# Mutations in a nanobody against an ApaG domain-containing protein

Target, an ApaG domain-containing protein: MVTKVTKGIKISVETKFEGSIYREHQLFQAFSYTITIENLSKDTIQLLNRFWEIRDALKLPEYVEGEGVIGKKPVIPPQQKHSYSSGCLLSSPIGSMNGYYEMLNFSTGKTFKVSIPNFKLSAPFILN

Starting nanobody (numbered sequentially, not by an antibody scheme): QVQLQESGGGSVQPGGSLTLSCAASGYTSLLIHMGWFRQAPGKENEGVAAILLFGGSPTYADSVKGRFTISRDNAKDTVYLRMNSLKPEDTAIYYCASTYRPVFSKKSIDYWGQGTQVTVSS

Co-folded model of the target and the binder:
């Protein structure tokens, strides 16, 4: 699990290897991850957008953007948290993800970025 | 290429139930998410529910939590949306959607179904 705090917003990431998928003579590695966003600030915030960089050891970096969670923009009051799960497929047994959230601060009316800490994705069979 | 085929739409009275199905065919093993969007007359397309195809918990829009359940049948490459306690505001065209990207949002959808009408009226 990796954790980072940006402007009073705590991001925690927990990863899981879900297994290998064989398709069309190629092996893919499936990973899930759970992100917890905890608002340790005094202001209500809203998640607007997610931005990801996905690094697969055998590929150029991939960039992904998405609005909210399932297209909804969760509002997180002070001392509250929001968790969600997602996943990715890598063609390599090793990779990583990082990114940031774009958040709205209800007190200032301004947006700000919250870093998602870089987290590694590695299949357990390579750790022997 | 992936094709998505919805079924199970129809008309019901308030408080009623429907179950929607979405069968996926083609190169489905690389899909990461499947789920549902809906569009009511005069409104923007909105996410309803999504499921990670290899683990994790389903995700729901707040407006449907506790009433709708998304599930998957791995043997049939099919997802279901069981809709209980239906309200007039649930009236919409429901679209199955799928993506091989790690984000399930309107901009990240790779494949859309044709849609199925759900009408809730007394």

All structures and binding effects described here were computed, and however reasonable they look, none was measured.

## Mutant 1: F104S

F104S, in CDR3, was predicted to bind worse than the starting design, which remained the current lead. Binder Phe104 had only grazed target Arg50, Ile70 and Gly71, yet the serine mutant could not be placed on the target with confidence. Such light contacts hardly explained the loss; the ring may have helped hold the loop in shape.

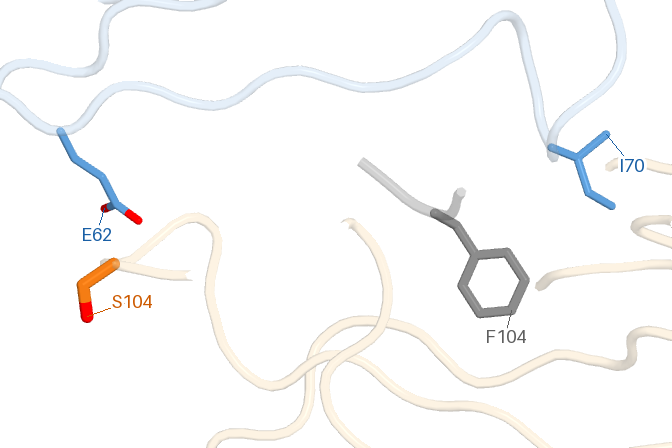
F104S laid onto the earlier design's pose, with the old side chain in gray, the new one in orange, and target Glu62 and Ile70 in blue. Each close-up shows one of several predicted models, with close polar atoms joined by dashes; only those that persist from model to model count as bonds in the text.

## Mutant 2: Y27R

Y27R, in CDR1, left predicted affinity about the same and was not kept. Binder Tyr27 had rested against target Glu24, whereas arginine barely reached it. The opposite charges formed no salt bridge in the model.

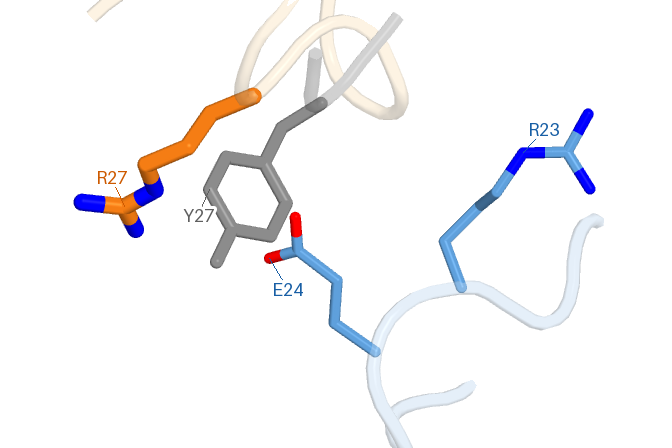
Y27R with target Arg23 and Glu24.

## Mutant 3: S105G

The CDR3 mutation S105G was predicted to be tolerated, without a gain, so the current lead stood. Binder Ser105 had lain against target Gly66, while glycine only brushed target Gly71. Binder Leu52 picked up a contact with target Ser32, which may have offset the loss.

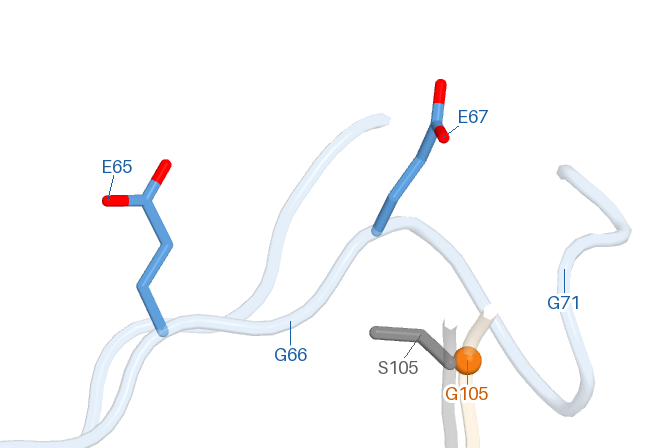
S105G with target Glu65, Gly66, Glu67 and Gly71.

## Mutant 4: I32L

Predicted affinity fell with I32L, in CDR1, and the mutation was dropped. Leucine met the same target residues as isoleucine: Gly87, Cys88 and Leu89. Nearby, binder Phe54 lost target Gly87, while binder Leu52 gained target Ser32. Since the two side chains are isomers, the result suggested that this patch was sensitive to where the chain branched.

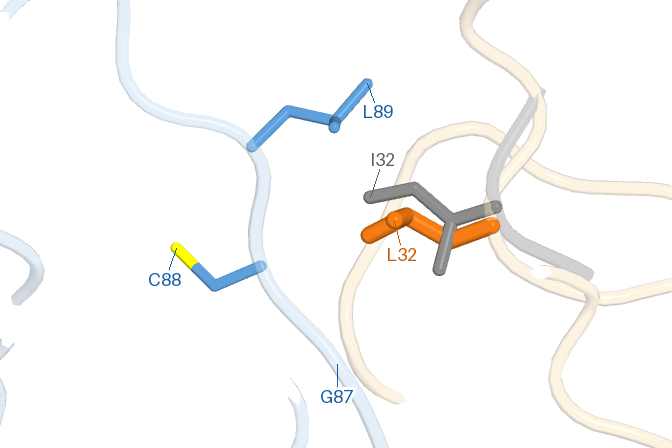
I32L with target Gly87, Cys88 and Leu89.

## Mutant 5: V103T

V103T, in CDR3, was predicted to destabilize the complex and was set aside. Binder Val103 had packed against target Arg50, Val64 and Gly66; with threonine, no reliable binding arrangement emerged. Threonine has nearly the shape of valine but swaps a methyl for a hydroxyl, so the added polarity was a likely cause.

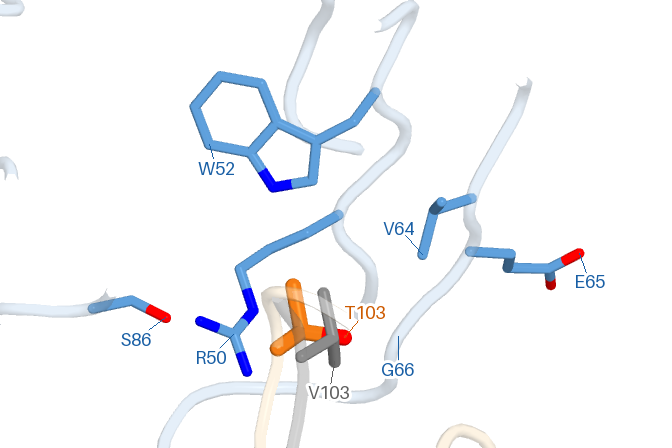
V103T with target Arg50, Trp52, Val64, Glu65, Gly66 and Ser86.

## Mutant 6: Y27L

The Y27L mutant was predicted to bind about as well as the current lead and did not replace it. Leucine kept only a glancing contact with target Glu24, where tyrosine had packed, and binder His33 gained a contact with target Ser86. The aromatic ring at this CDR1 position appeared dispensable.

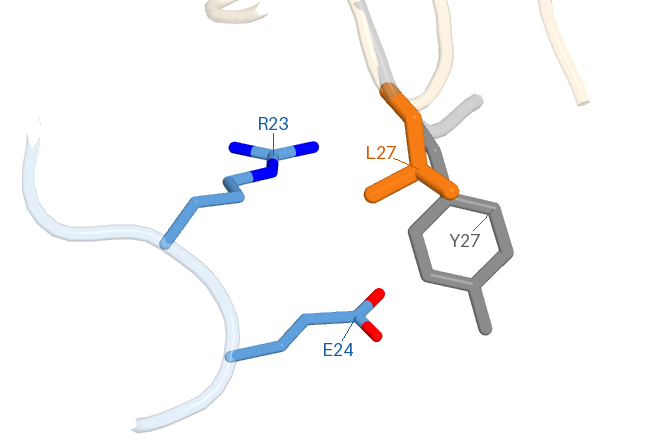
Y27L with target Arg23 and Glu24.

## Mutant 7: Y27S

Y27S was predicted to be neutral, and tyrosine stayed. Serine exchanged the packing against target Glu24 for a hydrogen bond to target Arg23. A hydrogen bond to a loop arginine may gain little when water can serve as a partner just as well.

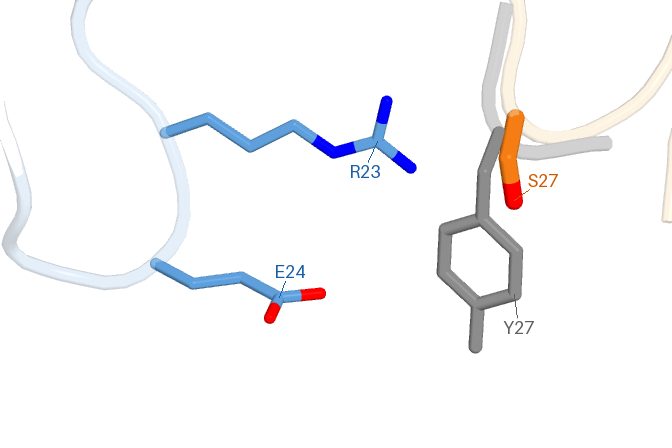
Y27S with target Arg23 and Glu24.

## Mutant 8: G55N

Predicted affinity rose with G55N, in CDR2, and this mutant became the current lead. Binder Gly55 had scarcely touched target Glu18, whereas asparagine lay against that strand residue and hydrogen-bonded to it. An amide is a good donor for a carboxylate, which probably explained the gain.

Elsewhere, binder Leu30 reached target Ile21. Target Lys72 lost its salt bridge with binder Glu46 but gained a contact with binder Asp62.

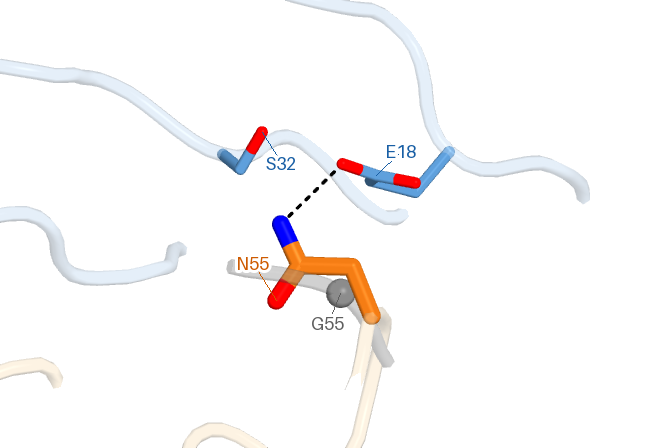
G55N with target Glu18 and Ser32.

## Mutant 9: P102N

P102N, in CDR3, was predicted to stabilize the complex and joined G55N in the current lead. Binder Pro102 had sat against target Ile54 and Val64, with a backbone hydrogen bond to target Ser86. Asparagine preserved that bond, packed against target Trp52 instead, and added a hydrogen bond to target Tyr33. The contact between binder Asp62 and target Lys72 disappeared.

This largely hydrophobic part of the target thus offered a polar partner that the proline ring could not use, and satisfying it was a plausible source of the improvement.

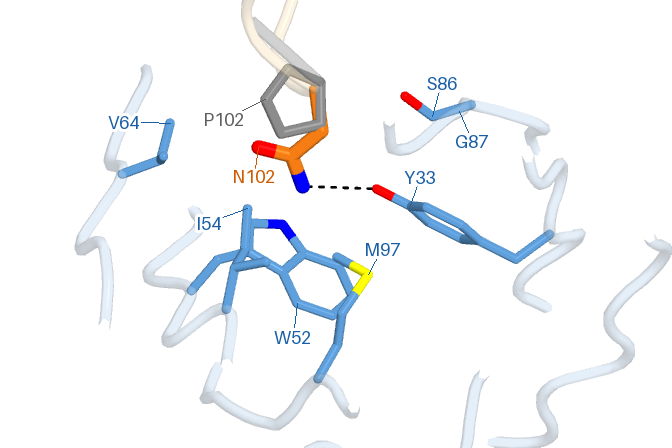
P102N with target Tyr33, Trp52, Ile54, Val64, Ser86, Gly87 and Met97.

## Mutant 10: V103G

The V103G mutant was predicted to bind worse and was discarded. Removing the side chain removed its packing against target Arg50, Val64 and Gly66. The backbone hydrogen bond to target Ser86 passed from binder Asn102 to Gly103, and binder Ser105 gained a hydrogen bond to target Arg50. The loop seemed to have shifted without making up for the missing nonpolar contact.

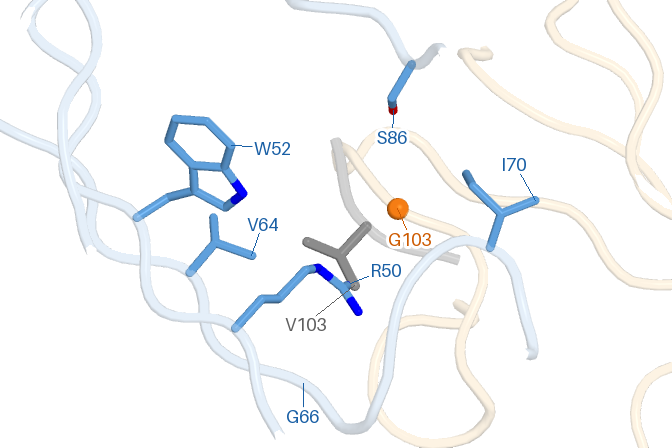
V103G with target Arg50, Trp52, Val64, Gly66, Ile70 and Ser86.

## Mutant 11: Y27F

Predicted binding hardly changed with Y27F, which was not carried forward. In the current lead, binder Tyr27 touched target Arg23 and Glu24 and hydrogen-bonded to the latter. Phenylalanine, lacking the hydroxyl, retained only the Arg23 contact. The bond was apparently worth little, in keeping with the other mutations at this position.

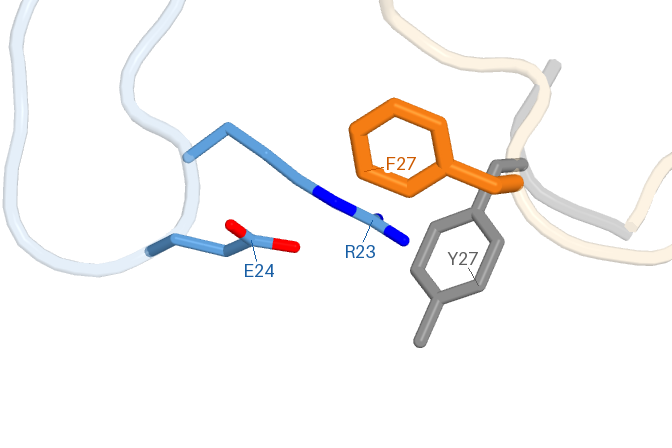
Y27F with target Arg23 and Glu24.

## Mutant 12: K107P

K107P, in CDR3, was predicted to be advantageous and entered the current lead alongside G55N and P102N. Binder Lys107 had made no consistent contact with the target, whereas proline settled against target Glu65. Other parts of the loop also engaged: binder Arg101 formed a salt bridge with target Glu62, binder Asn102 reached target Ile54, and binder Ser105 met target Ile70. Binder His33 lost its packing against target Ser86.

Proline restricts the backbone, so it may have favored a loop shape that fitted along the target's strand.

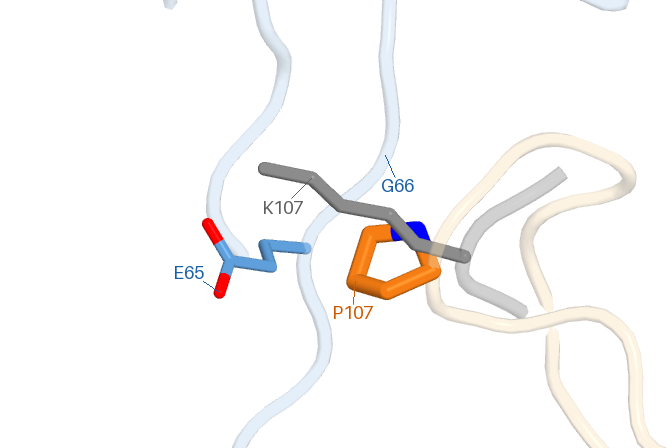
K107P with target Glu65 and Gly66.

## Mutant 13: I32F

With I32F, predicted affinity fell sharply, and isoleucine was retained. Binder Ile32 had fitted against target Gly87, Cys88 and Leu89, but the phenylalanine mutant yielded no trustworthy model of the complex. The ring was probably too bulky for a site where even leucine had been unfavorable.

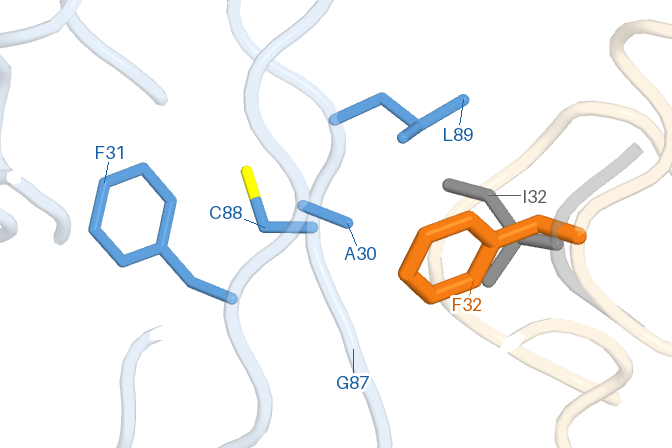
I32F with target Ala30, Phe31, Gly87, Cys88 and Leu89.

## Mutant 14: V103L

V103L was predicted to be damaging and was not adopted. Leucine kept valine's contacts with target Arg50 and Val64, gave up Gly66 and extended to Trp52 and Glu65. Meanwhile, binder Ala61 parted from target Lys72, and binder Ser105 from target Ile70. The longer side chain may have made room for itself at the expense of the surrounding fit.

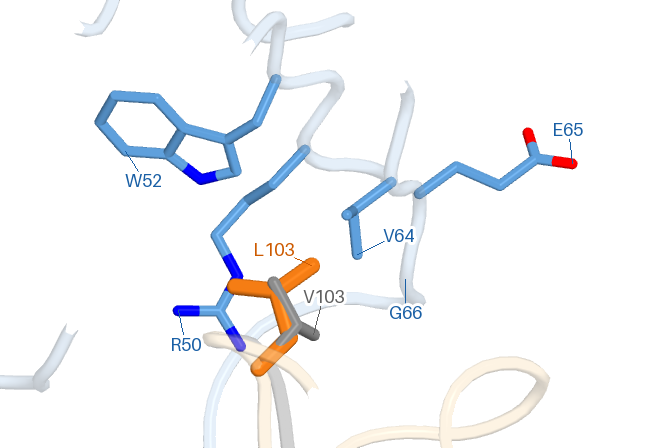
V103L with target Arg50, Trp52, Val64, Glu65 and Gly66.

## Mutant 15: V103Q

The V103Q mutant was predicted to bind far worse, leaving the current lead unchanged. Glutamine hydrogen-bonded to target Arg50 and Trp52 and packed against both and Val64, but lacked valine's contact with Gly66. Binder Ser105 lost its hydrogen bond to the backbone of target Glu67 and its contact with target Ile70. Binder Ala61 lost target Lys72, while binder His33 regained target Ser86.

The new hydrogen bonds apparently could not pay for a side chain both longer and more polar than valine.

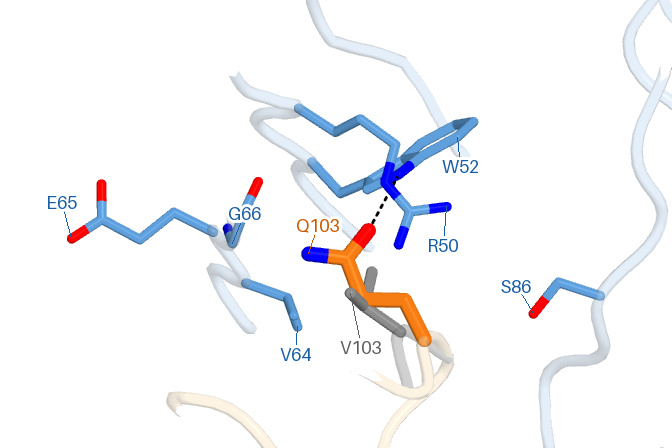
V103Q with target Arg50, Trp52, Val64, Glu65, Gly66 and Ser86.

## Mutant 16: L30Y

L30Y, in CDR1, was predicted to destabilize the complex severely and was rejected. Binder Leu30 had spanned the hydrophobic target residues Phe28 and Leu89; tyrosine held only Phe28. The losses spread to other loops, as binder Phe54, Asn102 and Ser105 lost target Cys88, Ile54 and Ile70, respectively. The larger, more polar side chain may have nudged the whole nanobody out of position.

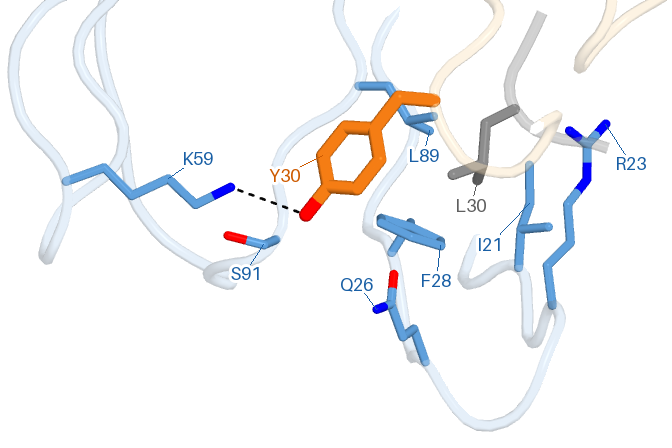
L30Y with target Ile21, Arg23, Gln26, Phe28, Lys59, Leu89 and Ser91.

## Mutant 17: S57Y

S57Y, in CDR2, lowered predicted affinity and was left out. Binder Ser57 had only skimmed target Ser85, while tyrosine lay against target Tyr84 and Ser85, and binder His33 gained target Ser86. However, binder Ile32, Phe54 and Ala61 lost target Leu89, Cys88 and Lys72, respectively. The added surface seemed to have cost more valuable packing elsewhere.

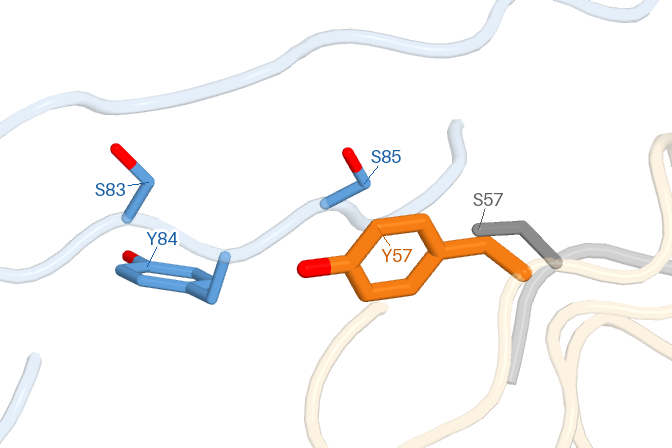
S57Y with target Ser83, Tyr84 and Ser85.

## The final design: G55N, P102N and K107P

The best design carried G55N, P102N and K107P. It was predicted to bind far better than the starting nanobody, and its interface was modelled with confidence.

Final sequence: QVQLQESGGGSVQPGGSLTLSCAASGYTSLLIHMGWFRQAPGKENEGVAAILLFNGSPTYADSVKGRFTISRDNAKDTVYLRMNSLKPEDTAIYYCASTYRNVFSKPSIDYWGQGTQVTVSS

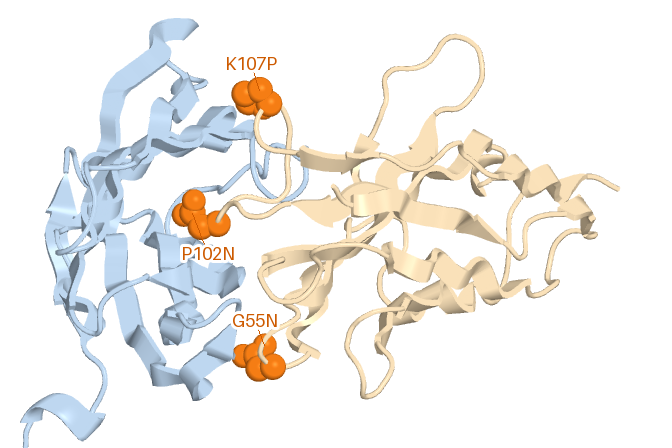
The whole final complex, with the target in pale blue, the binder in pale orange, and the side chains changed by G55N, P102N and K107P as orange spheres.

## What this target wanted from a binder

The predictions favored closely fitted hydrophobic side chains over the target strand from Ser86 to Leu89, supplied by binder Leu30, Ile32, Leu52 and Phe54. Leucine was preferred to tyrosine at position 30, and isoleucine to leucine or phenylalanine at 32; Leu52 and Phe54 were never varied. Against target Arg50, Val64 and Gly66, binder position 103 did best with compact, nonpolar valine, ahead of smaller, longer and more polar replacements. Binder Phe104, which met target Ile70 in the final model, was also worth keeping.

Around this packing, the predictions favored asparagine at binder positions 55 and 102, within hydrogen-bonding reach of target Glu18 and Tyr33, respectively, and proline at 107. In the final model, binder Ser105, Lys106 and Ser108 bonded to the target backbone at Glu67 or Glu65. Binder Arg101 formed a salt bridge with target Glu62, and the one between binder Glu46 and target Lys72 was present again.

Binder position 27 accepted varied chemistry without benefit, and 105 tolerated glycine in the starting design. The predictions argued against extra bulk at binder positions 30, 32, 57 and 103. At the last two, even side chains that made new contacts lowered predicted affinity while established contacts were lost elsewhere.